Designing a nanobody against a DUF503 protein

The target is a DUF503 domain-containing protein from Actinomycetota, or possibly one domain of it: MRHRPLRLPGSQGRGRDRDLRRARDPTDVGHLHVALRLPACHSLKEKRALIKPILDGARRRYQVAAAEVGYQDKWQRAELGFAAVAGSARHVTDVLQSVERFVWSFPEVEVLETSSGFVDA

The starting nanobody, numbered sequentially along its chain: QVQLQESGGGLVQAGGSLRLSCAASGRTSSIYIMGWFRQAPGKEREFVAAVRLRDGRTYNADSVKGRFTISRDNAKNTVSLQMNSLKPEDTAVYYCAAVEKGYDFDEDARYWGQGTQVTVSS

This is the structural model for those sequences.
């Protein structure tokens, strides 16, 4: 089985037997990085108060690992990292899309860019 | 306390376009996000697109990126969904939804329209 990039729907490979009844790889792991601007943030204490509900919410709702992974010394920037593991690449993709949308929904943040992919074995 | 009314659904040929509108009335000042879900027969309701009313930032499902555009008109308390390059798999009942600040649009949407049918024939 060839690695497939984390491409949302349409990740068709060989179309011969498209029935995927075989057990999926339980080590399918995906990652999502979200770069944020926090335009009204004026302290590290305020930044932590904005980010904590995002990280805690993602963990609880979507069963992902979550952390701030960049710009820890900046008030008005953050990079959040998320990781999901599931029994299929489709499920990993769906979960990370939900997390991305969840982060986007917070009024105090501006999503600058996102990147995602599967973790290579 | 908030009512949502969809319009613009109908029958269209594959490759065609439709524009859905959703007008909000009532106590609309508390609404933070408005958007669209859809549900095809035999399928779960799925997210389509949403807009943050305060700053106009949008989010689209990957299945509709490049084809659908959500927009808002805060003066009229409306959002619109321009649907281009329609495919038969876009056939569904489209629901307008809204959520107040502090609530999750996907799970906590409190206000829903009655839905408008979009049918895309091949």
């Amino acid at each position: 089985m060839r690695h497939r990039p984390l491409r949302l729907p349409g990740s068709q490979g060989r179309g011969r037997d498209r029935d995927l009844r075989r057990a999926r790889d339980p080590t399918d792991v995906g990652h999502l990085h979200v770069a944020l601007r926090l335009p009204a943030c004026h302290s590290l204490k305020e930044k932590r108060a904005l980010i904590k509900p995002i990280l805690d919410g993602a963990r609880r709702r979507y069963q992902v690992a979550a952390a701030e992974v960049g710009y820890q010394d900046k008030w008005q920037r953050a990079e959040l990292g998320f990781a999901a593991v599931a029994g299929s690449a489709r499920h990993v993709t769906d979960v990370l899309q939900s997390v991305e949308r969840f982060v986007w929904s917070f009024p105090e943040v501006e999503v600058l860019e996102t990147s995602s992919g599967f973790v290579d074995a | 306390q908030v009512q949502l009314q969809e319009s613009g659904g109908g029958l269209v040929q594959a490759g065609g376009s439709l524009r859905l509108s959703c007008a909000a009335s009532g106590r609309t000042s508390s609404i933070y996000i408005m958007g669209w879900f859809r549900q095809a027969p035999g399928k779960e309701r799925e997210f389509v697109a949403a807009v943050r009313l305060r700053d106009g930032r949008t989010y689209n499902a990957d299945s509709v990126k490049g084809r659908f555009t959500i927009s808002r008109d805060n003066a009229k308390n409306t959002v619109s969904l321009q649907m281009n390059s329609l495919k038969p798999e876009d056939t569904a009942v489209y629901y307008c939804a809204a959520v107040e600040k502090g609530y999750d649009f996907d799970e906590d949407a409190r206000y829903w329209g009655q839905g408008t049918q979009v049918t895309v024939s091949s």

The structures and binding effects reported here may be plausible, but they are computed predictions, not measurements.

Trial 1. Q: What does Ile33Leu + Ala50Ser, in CDR1 and CDR2, do to the starting nanobody, our template? A: The modelled interface deteriorates sharply. In the template, Ile33 rests against the target's Trp104 and Ser105, and Ala50 meets the same tryptophan. The variant cannot be placed reliably on the target, so its contacts are unknown. Altered branching or a new hydroxyl may disturb the fit around the indole ring. The template stays.

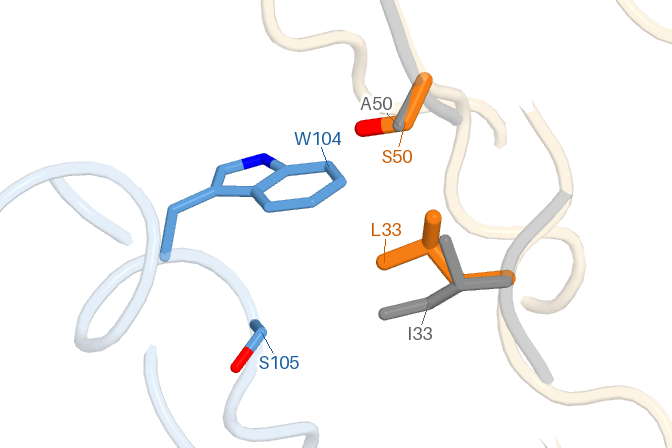
Ile33Leu + Ala50Ser laid onto the template's pose near target Trp104 and Ser105, with old side chains gray, new ones orange and target residues blue. Throughout, dashed lines are the polar contacts of just the one model drawn; some don't hold up in repeat predictions, and the text doesn't count them.

Trial 2. Q: How does Ala50Tyr + Lys101Arg fare? A: Computed binding goes far down, and neither replacement is kept. The binder's Lys101, in CDR3, only grazes target Pro107 and Glu108, whereas Ala50 lies directly against target Trp104. Tyrosine may be too large for that space, although no dependable pose emerges to show it.

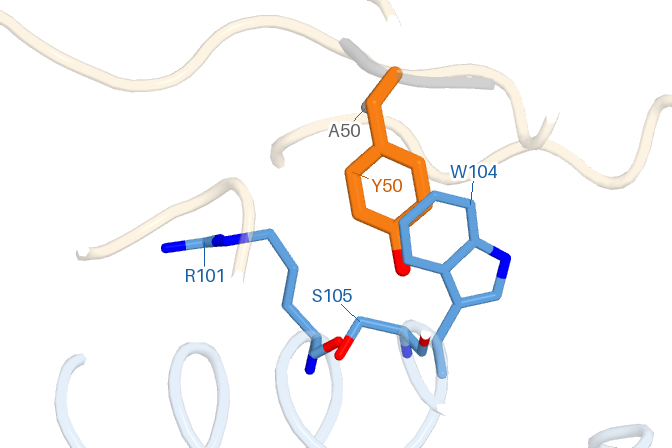
Ala50Tyr laid onto the template's pose, with target Arg101, Trp104 and Ser105.

Trial 3. Q: What follows from Ile33Leu + Val51Ile? A: The variant is far inferior by the score and is dropped. Its position on the target is uncertain. In the template, Val51 of CDR2 hardly reaches target Trp104, while Ile33 sits against it. Leucine at 33 has now appeared in two large losses, suggesting that shape matters as well as hydrophobicity, though neither trial isolates it.

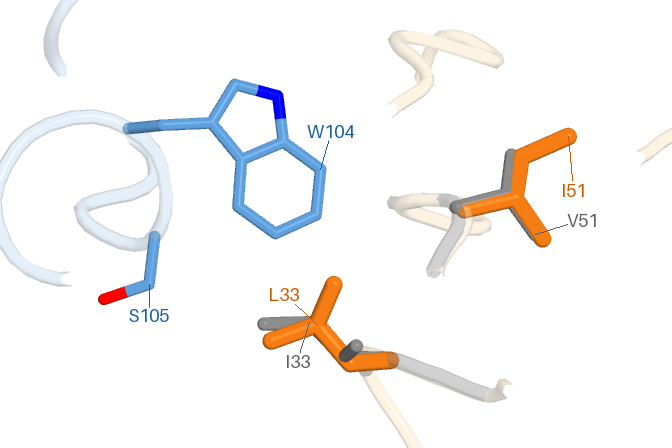
Ile33Leu + Val51Ile laid onto the template's pose, with target Trp104 and Ser105.

Trial 4. Q: And Ala50Met + Arg57Lys, both in CDR2? A: This pair is expected to reduce affinity greatly, so the template stands. Its Arg57 lies along target Glu110 and forms a salt bridge with it. Lysine keeps the charge but lacks the flat guanidinium group, and methionine may crowd target Trp104. Without a reliable model of the complex, either explanation remains possible.

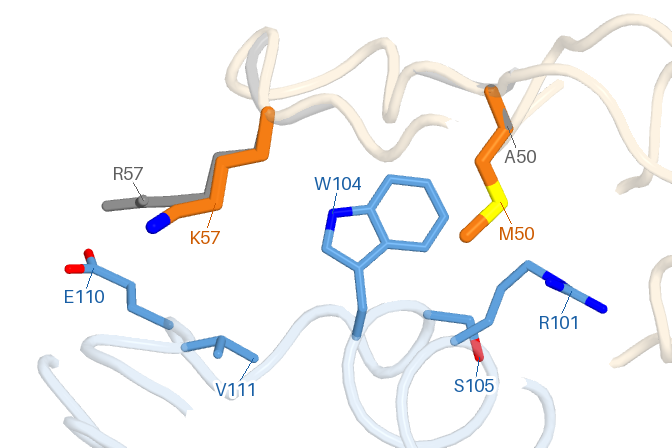
Ala50Met + Arg57Lys laid onto the template's pose, near target Trp104, Glu110 and Val111.

Trial 5. Q: What happens with Arg52Leu + Asp55Ser, in the same loop? A: The variant is predicted to bind far more weakly and is set aside. The template's Arg52 leans on target Trp104 and Pro107 and hydrogen-bonds to the backbone of Trp104, Phe106, Pro107 and Val109. The binder's Asp55 has no lasting contact. No convincing pose is found for the variant, plausibly because a leucine side chain cannot donate those hydrogen bonds.

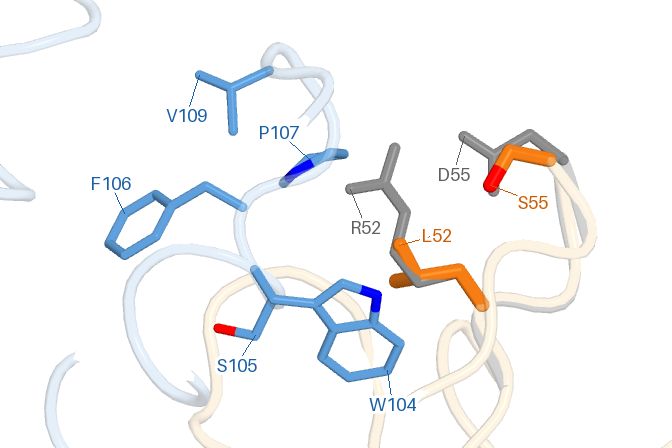
Arg52Leu + Asp55Ser laid onto the template's pose, near target Trp104, Phe106, Pro107 and Val109.

Trial 6. Q: What does Lys101Ser + Asp104Ser do in CDR3? A: The modelled interface improves, and this variant becomes the template. Binder position 101 gives up its faint contact with target Pro107 and Glu108. Position 104 loses its packing and salt bridge with target Arg61, and the serine merely brushes Arg61 and Tyr62. These losses do not explain the gain. The pose shifts, however, so smaller, neutral side chains may let the nanobody settle more favorably.

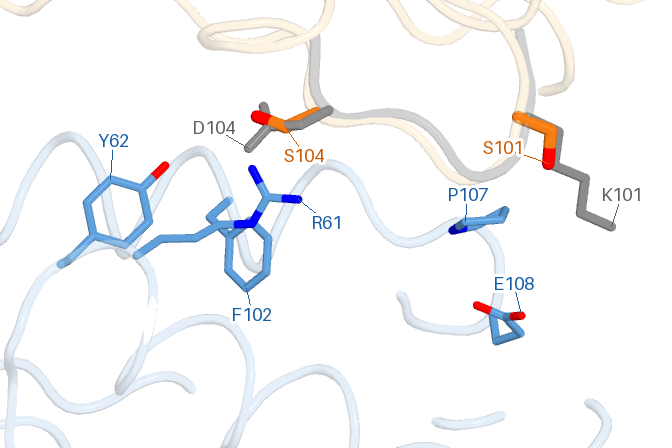
Lys101Ser + Asp104Ser, with target Arg61, Tyr62, Phe102, Pro107 and Glu108.

Trial 7. Q: How does this template respond to Ile33His + Arg57His? A: Computed binding drops steeply, and the pair is discarded. The variant has no trustworthy pose. Histidine is more polar than the isoleucine lying against target Trp104 and Ser105. It is also shorter than arginine and mostly uncharged, so the salt bridge to target Glu110 would probably suffer.

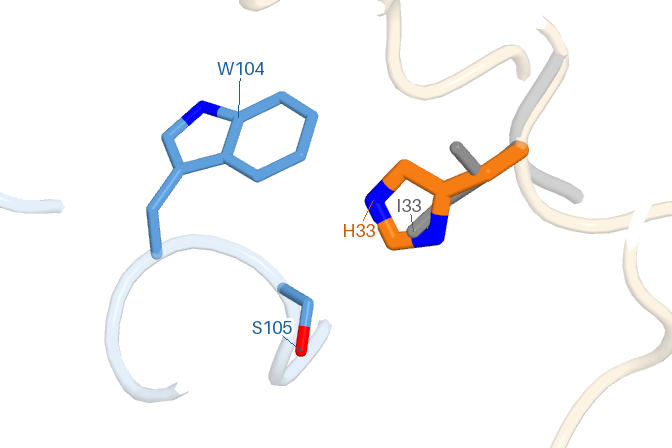
Ile33His laid onto the template's pose, with target Trp104 and Ser105.

Trial 8. Q: What about Thr58Phe + Tyr59Lys in CDR2? A: Much weaker binding is predicted, leaving the template unchanged. Its Thr58 uses the backbone to hydrogen-bond to target Trp104, while Tyr59 hydrogen-bonds to target Glu100 and covers Glu100, Arg101 and Trp104. The variant's contacts cannot be established, but lysine removes an aromatic surface and would bring positive charge near target Arg101. The bulky phenylalanine may also contribute.

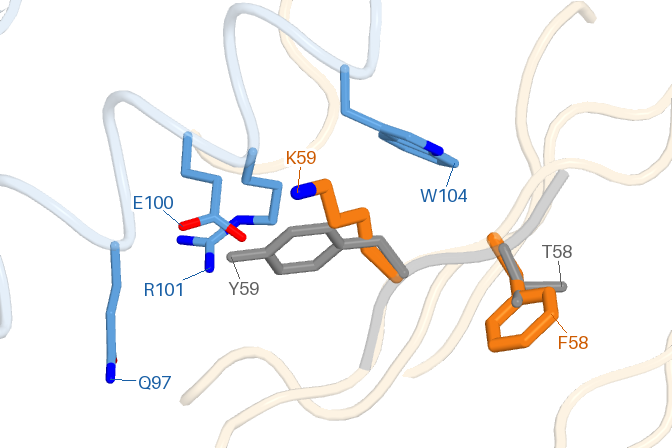
Thr58Phe + Tyr59Lys laid onto the template's pose, with target Gln97, Glu100, Arg101 and Trp104.

Trial 9. Q: Where does Tyr32Leu + Arg52Lys, in CDR1 and CDR2, lead? A: The variant is predicted to bind more tightly and takes over as template. Leu32 still lies against target Pro107, though the tyrosine's hydrogen bond to the target's Ser105 backbone is gone. Lys52, like the arginine, rests on target Trp104 and hydrogen-bonds to the backbone of Trp104, Phe106 and Val109. As the pose shifts, Ile33 reaches target Pro107, Arg57 hydrogen-bonds to the target's Val111 backbone, and Ser101 to target Glu108. Lost are Thr58's backbone bond, Asp106's packing against target Arg101 and Asp108's salt bridge with target Arg61. The rearrangement may explain the gain, but neither replacement can be credited alone.

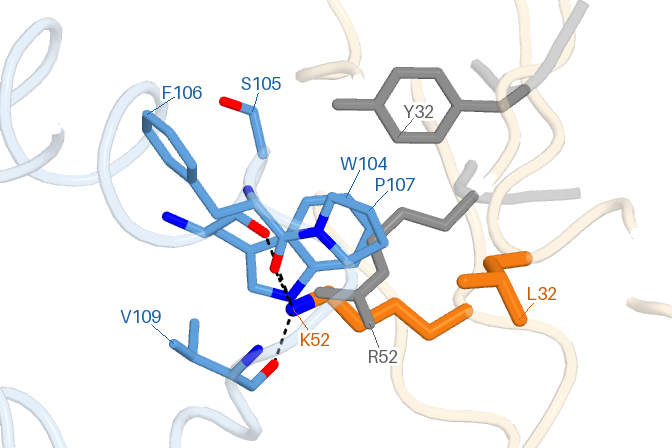
Tyr32Leu + Arg52Lys, with target Trp104, Ser105, Phe106, Pro107 and Val109.

Trial 10. Q: What is the effect of Tyr59Leu + Ser101Ala? A: Computed binding goes down, and the template holds. Leu59 preserves packing against target Arg101 and Trp104 but loses the tyrosine's hydrogen bond and packing with target Glu100. Ala101 only skims target Pro107 and Glu108, without the serine's bond to Glu108. Each replacement removes a hydroxyl that serves an acidic target residue, a likely source of the decline.

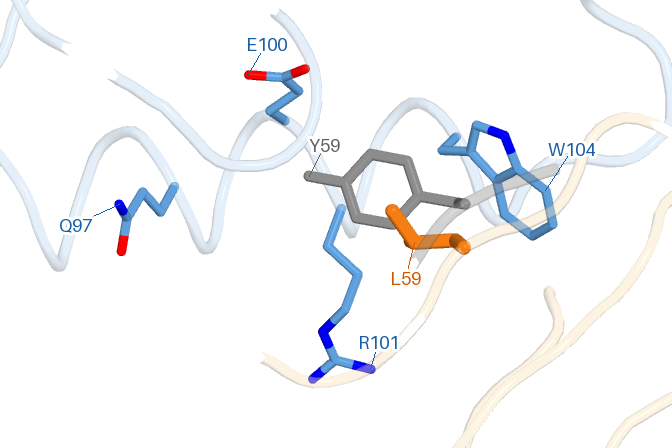
Tyr59Leu, with target Gln97, Glu100, Arg101 and Trp104.

Trial 11. Q: How does Ser101Thr + Phe105His, in CDR3, compare? A: It is far inferior by the score and is not carried forward. In the template, Ser101 hydrogen-bonds to target Glu108, and Phe105 lies against target Ser105, their backbones joined by a hydrogen bond. Both bonds remain chemically possible, yet the variant finds no reliable placement. An added methyl or a more polar ring may unsettle the loop.

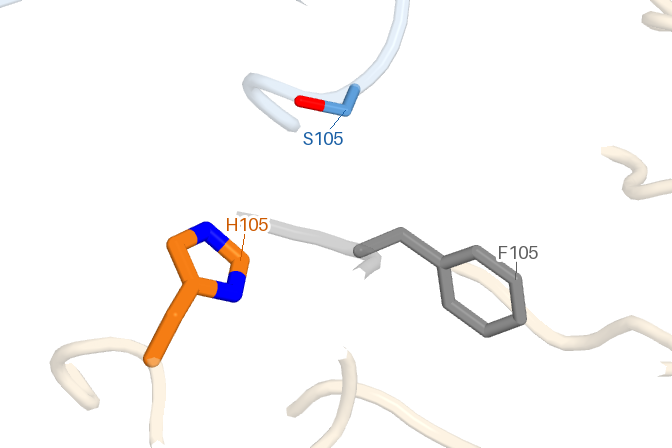
Phe105His laid onto the template's pose, with target Ser105.

Trial 12. Q: What comes of Leu32Ile + Arg54Lys? A: The pair is expected to reduce affinity and is not adopted. Ile32 meets target Pro107 as leucine does, and neither residue at 54, in CDR2, steadily contacts the target. Elsewhere, Lys52 gains packing against target Ser105, while Ser104 and the Phe105 backbone gain hydrogen bonds to target Arg61 and Arg101, respectively. But the contacts that Ile33, Arg57 and Ser101 acquire in trial 9 disappear, and these may be worth more.

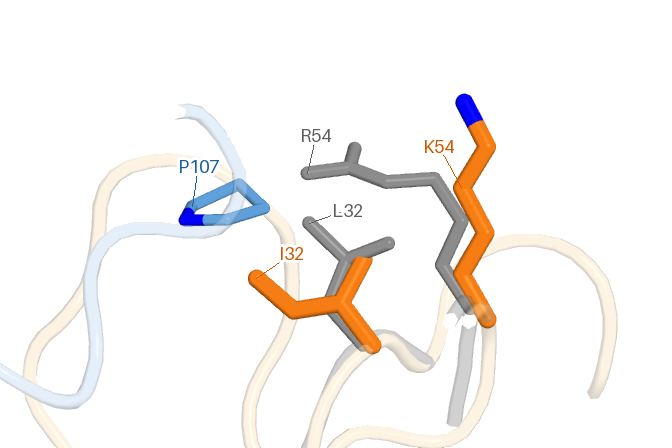
Leu32Ile + Arg54Lys, with target Pro107 and the template laid onto the new pose.

Trial 13. Q: What if the binder receives Ile33Met + Glu100Asp? A: The modelled interface deteriorates greatly, and the template remains. Met33 touches the same target residues as isoleucine, namely Trp104, Ser105 and Pro107. Asp100, in CDR3, grazes target Pro107 as the glutamate does. Framework Asp62 loses its hydrogen bond to target Gln97, but the contacts hardly explain so large a loss.

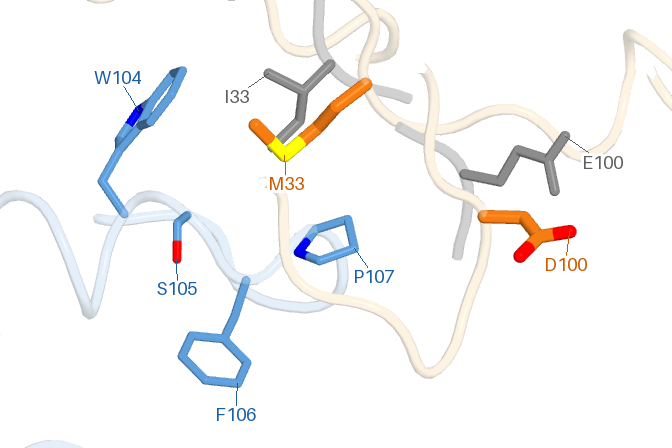
Ile33Met + Glu100Asp, with target Trp104, Ser105, Phe106 and Pro107.

Trial 14. Q: What does Tyr103Val + Asp106Trp bring to CDR3? A: Predicted binding is far weaker, so the pair is rejected. Val103, like the tyrosine, makes only glancing contact. Trp106 lies against target Arg101 and Ser105 but gives up the aspartate's salt bridge with target Arg61. In the framework, Phe47 loses its packing against target Arg101, and Asp62 its bond to target Gln97. This arginine-rich patch probably suits a small acid better than a bulky ring.

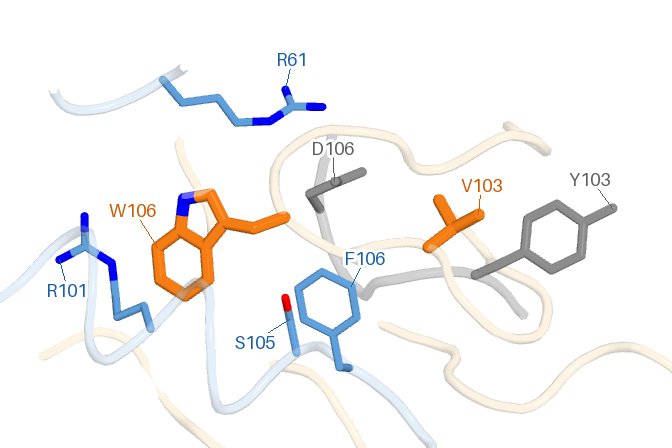
Tyr103Val + Asp106Trp, with target Arg61, Arg101, Ser105 and Phe106.

Trial 15. Q: How does Arg57Pro + Phe105Trp turn out? A: Computed binding falls a long way, and the template is retained. Pro57 loses the arginine's hydrogen bond to the target's Val111 backbone and scarcely meets target Trp104. Trp105 loses both the packing and the backbone bond with target Ser105, only brushing target Arg101. Proline's rigidity and tryptophan's bulk could each distort a contact loop.

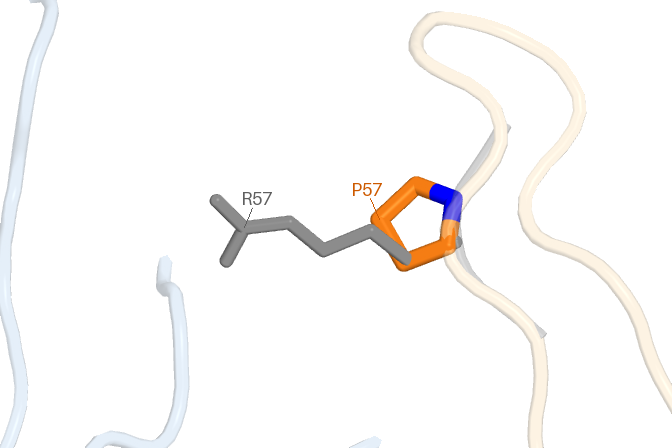
Arg57Pro, with the template laid onto the new pose and no target residue near enough to draw.

Trial 16. Q: What results from Thr58Ile + Tyr103Val? A: The variant is superior by the score and becomes the template. Both positions remain peripheral: 58 still grazes target Trp104, and 103 adds target Phe106 to its light contacts with Ser105 and Pro107. Elsewhere, Ser104 now nestles against target Phe102 and Asp106 against target Arg101, while Ser101 loses its bond to target Glu108. The benefit may therefore be indirect, through the seating of CDR3. Valine's acceptance here also points to Asp106Trp as the likelier problem in trial 14.

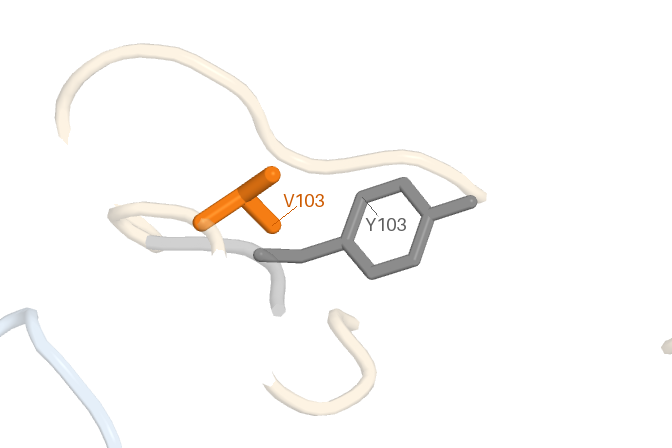
Tyr103Val, with no target residue near enough to draw.

Trial 17. Q: What does Asp55Asn + Asp108Glu, in CDR2 and CDR3, do? A: It is expected to reduce affinity greatly, and the template stays. Neither binder position holds a steady contact with the target before or after, so contacts do not explain the result. Removing one charge or extending another might alter loop conformation.

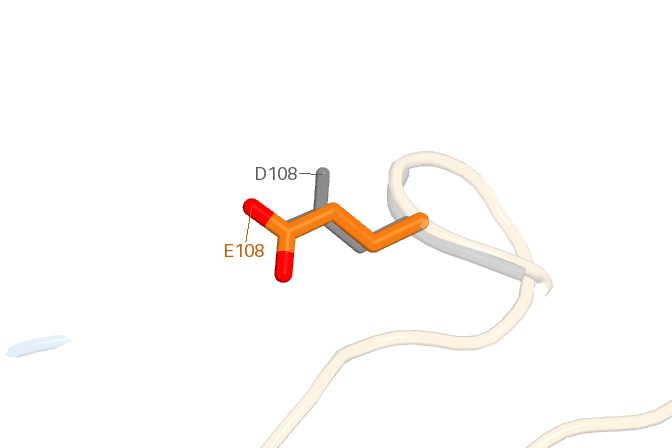
Asp108Glu, with no target residue near enough to draw.

The best design is the template from trial 16, far superior to the start by the score and with a confidently predicted interface. It carries Tyr32Leu + Arg52Lys + Thr58Ile + Lys101Ser + Tyr103Val + Asp104Ser: QVQLQESGGGLVQAGGSLRLSCAASGRTSSILIMGWFRQAPGKEREFVAAVKLRDGRIYNADSVKGRFTISRDNAKNTVSLQMNSLKPEDTAVYYCAAVESGVSFDEDARYWGQGTQVTVSS

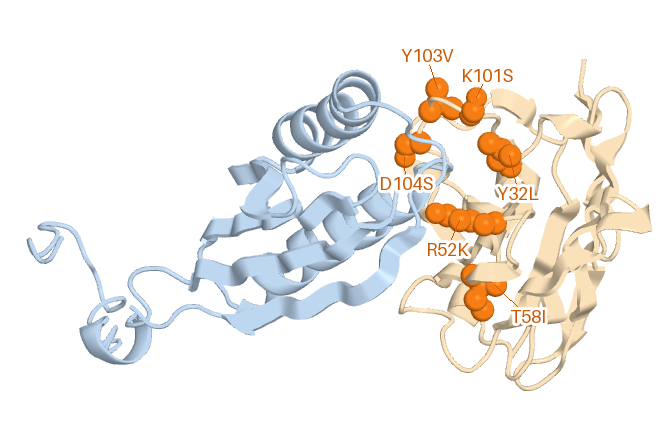
The final complex, with the target pale blue, the binder pale orange and side chains that differ from the start as orange spheres.

What, then, does this target want? The predictions favor a close fit along its stretch from Trp104 to Val111. On the binder, that means leucine at 32 and isoleucine at 33 against target Pro107, a small alanine at 50 against target Trp104, and a long, positive donor at 52 for the target's backbone. Arg57 serves target Glu110 and Val111, while Tyr59 offers a ring to target Arg101 and Trp104 and a hydroxyl to target Glu100.

Along the target's helices, the predictions favor keeping framework Phe47 and Asp62, facing target Arg101 and Gln97. In CDR3 they favor a small Ser104 against target Phe102 and Phe106, Phe105 with its backbone bond to target Ser105, and acids at 106 and 107 for target Arg101 and Arg60.

They disfavor variants that enlarge binder position 50, reshape 33, remove the donor at 52, or replace Arg57, Tyr59, Phe105 or Asp106. Since every replacement comes with a partner, these preferences are inferences, and even conservative changes away from the interface can sharply lower computed binding.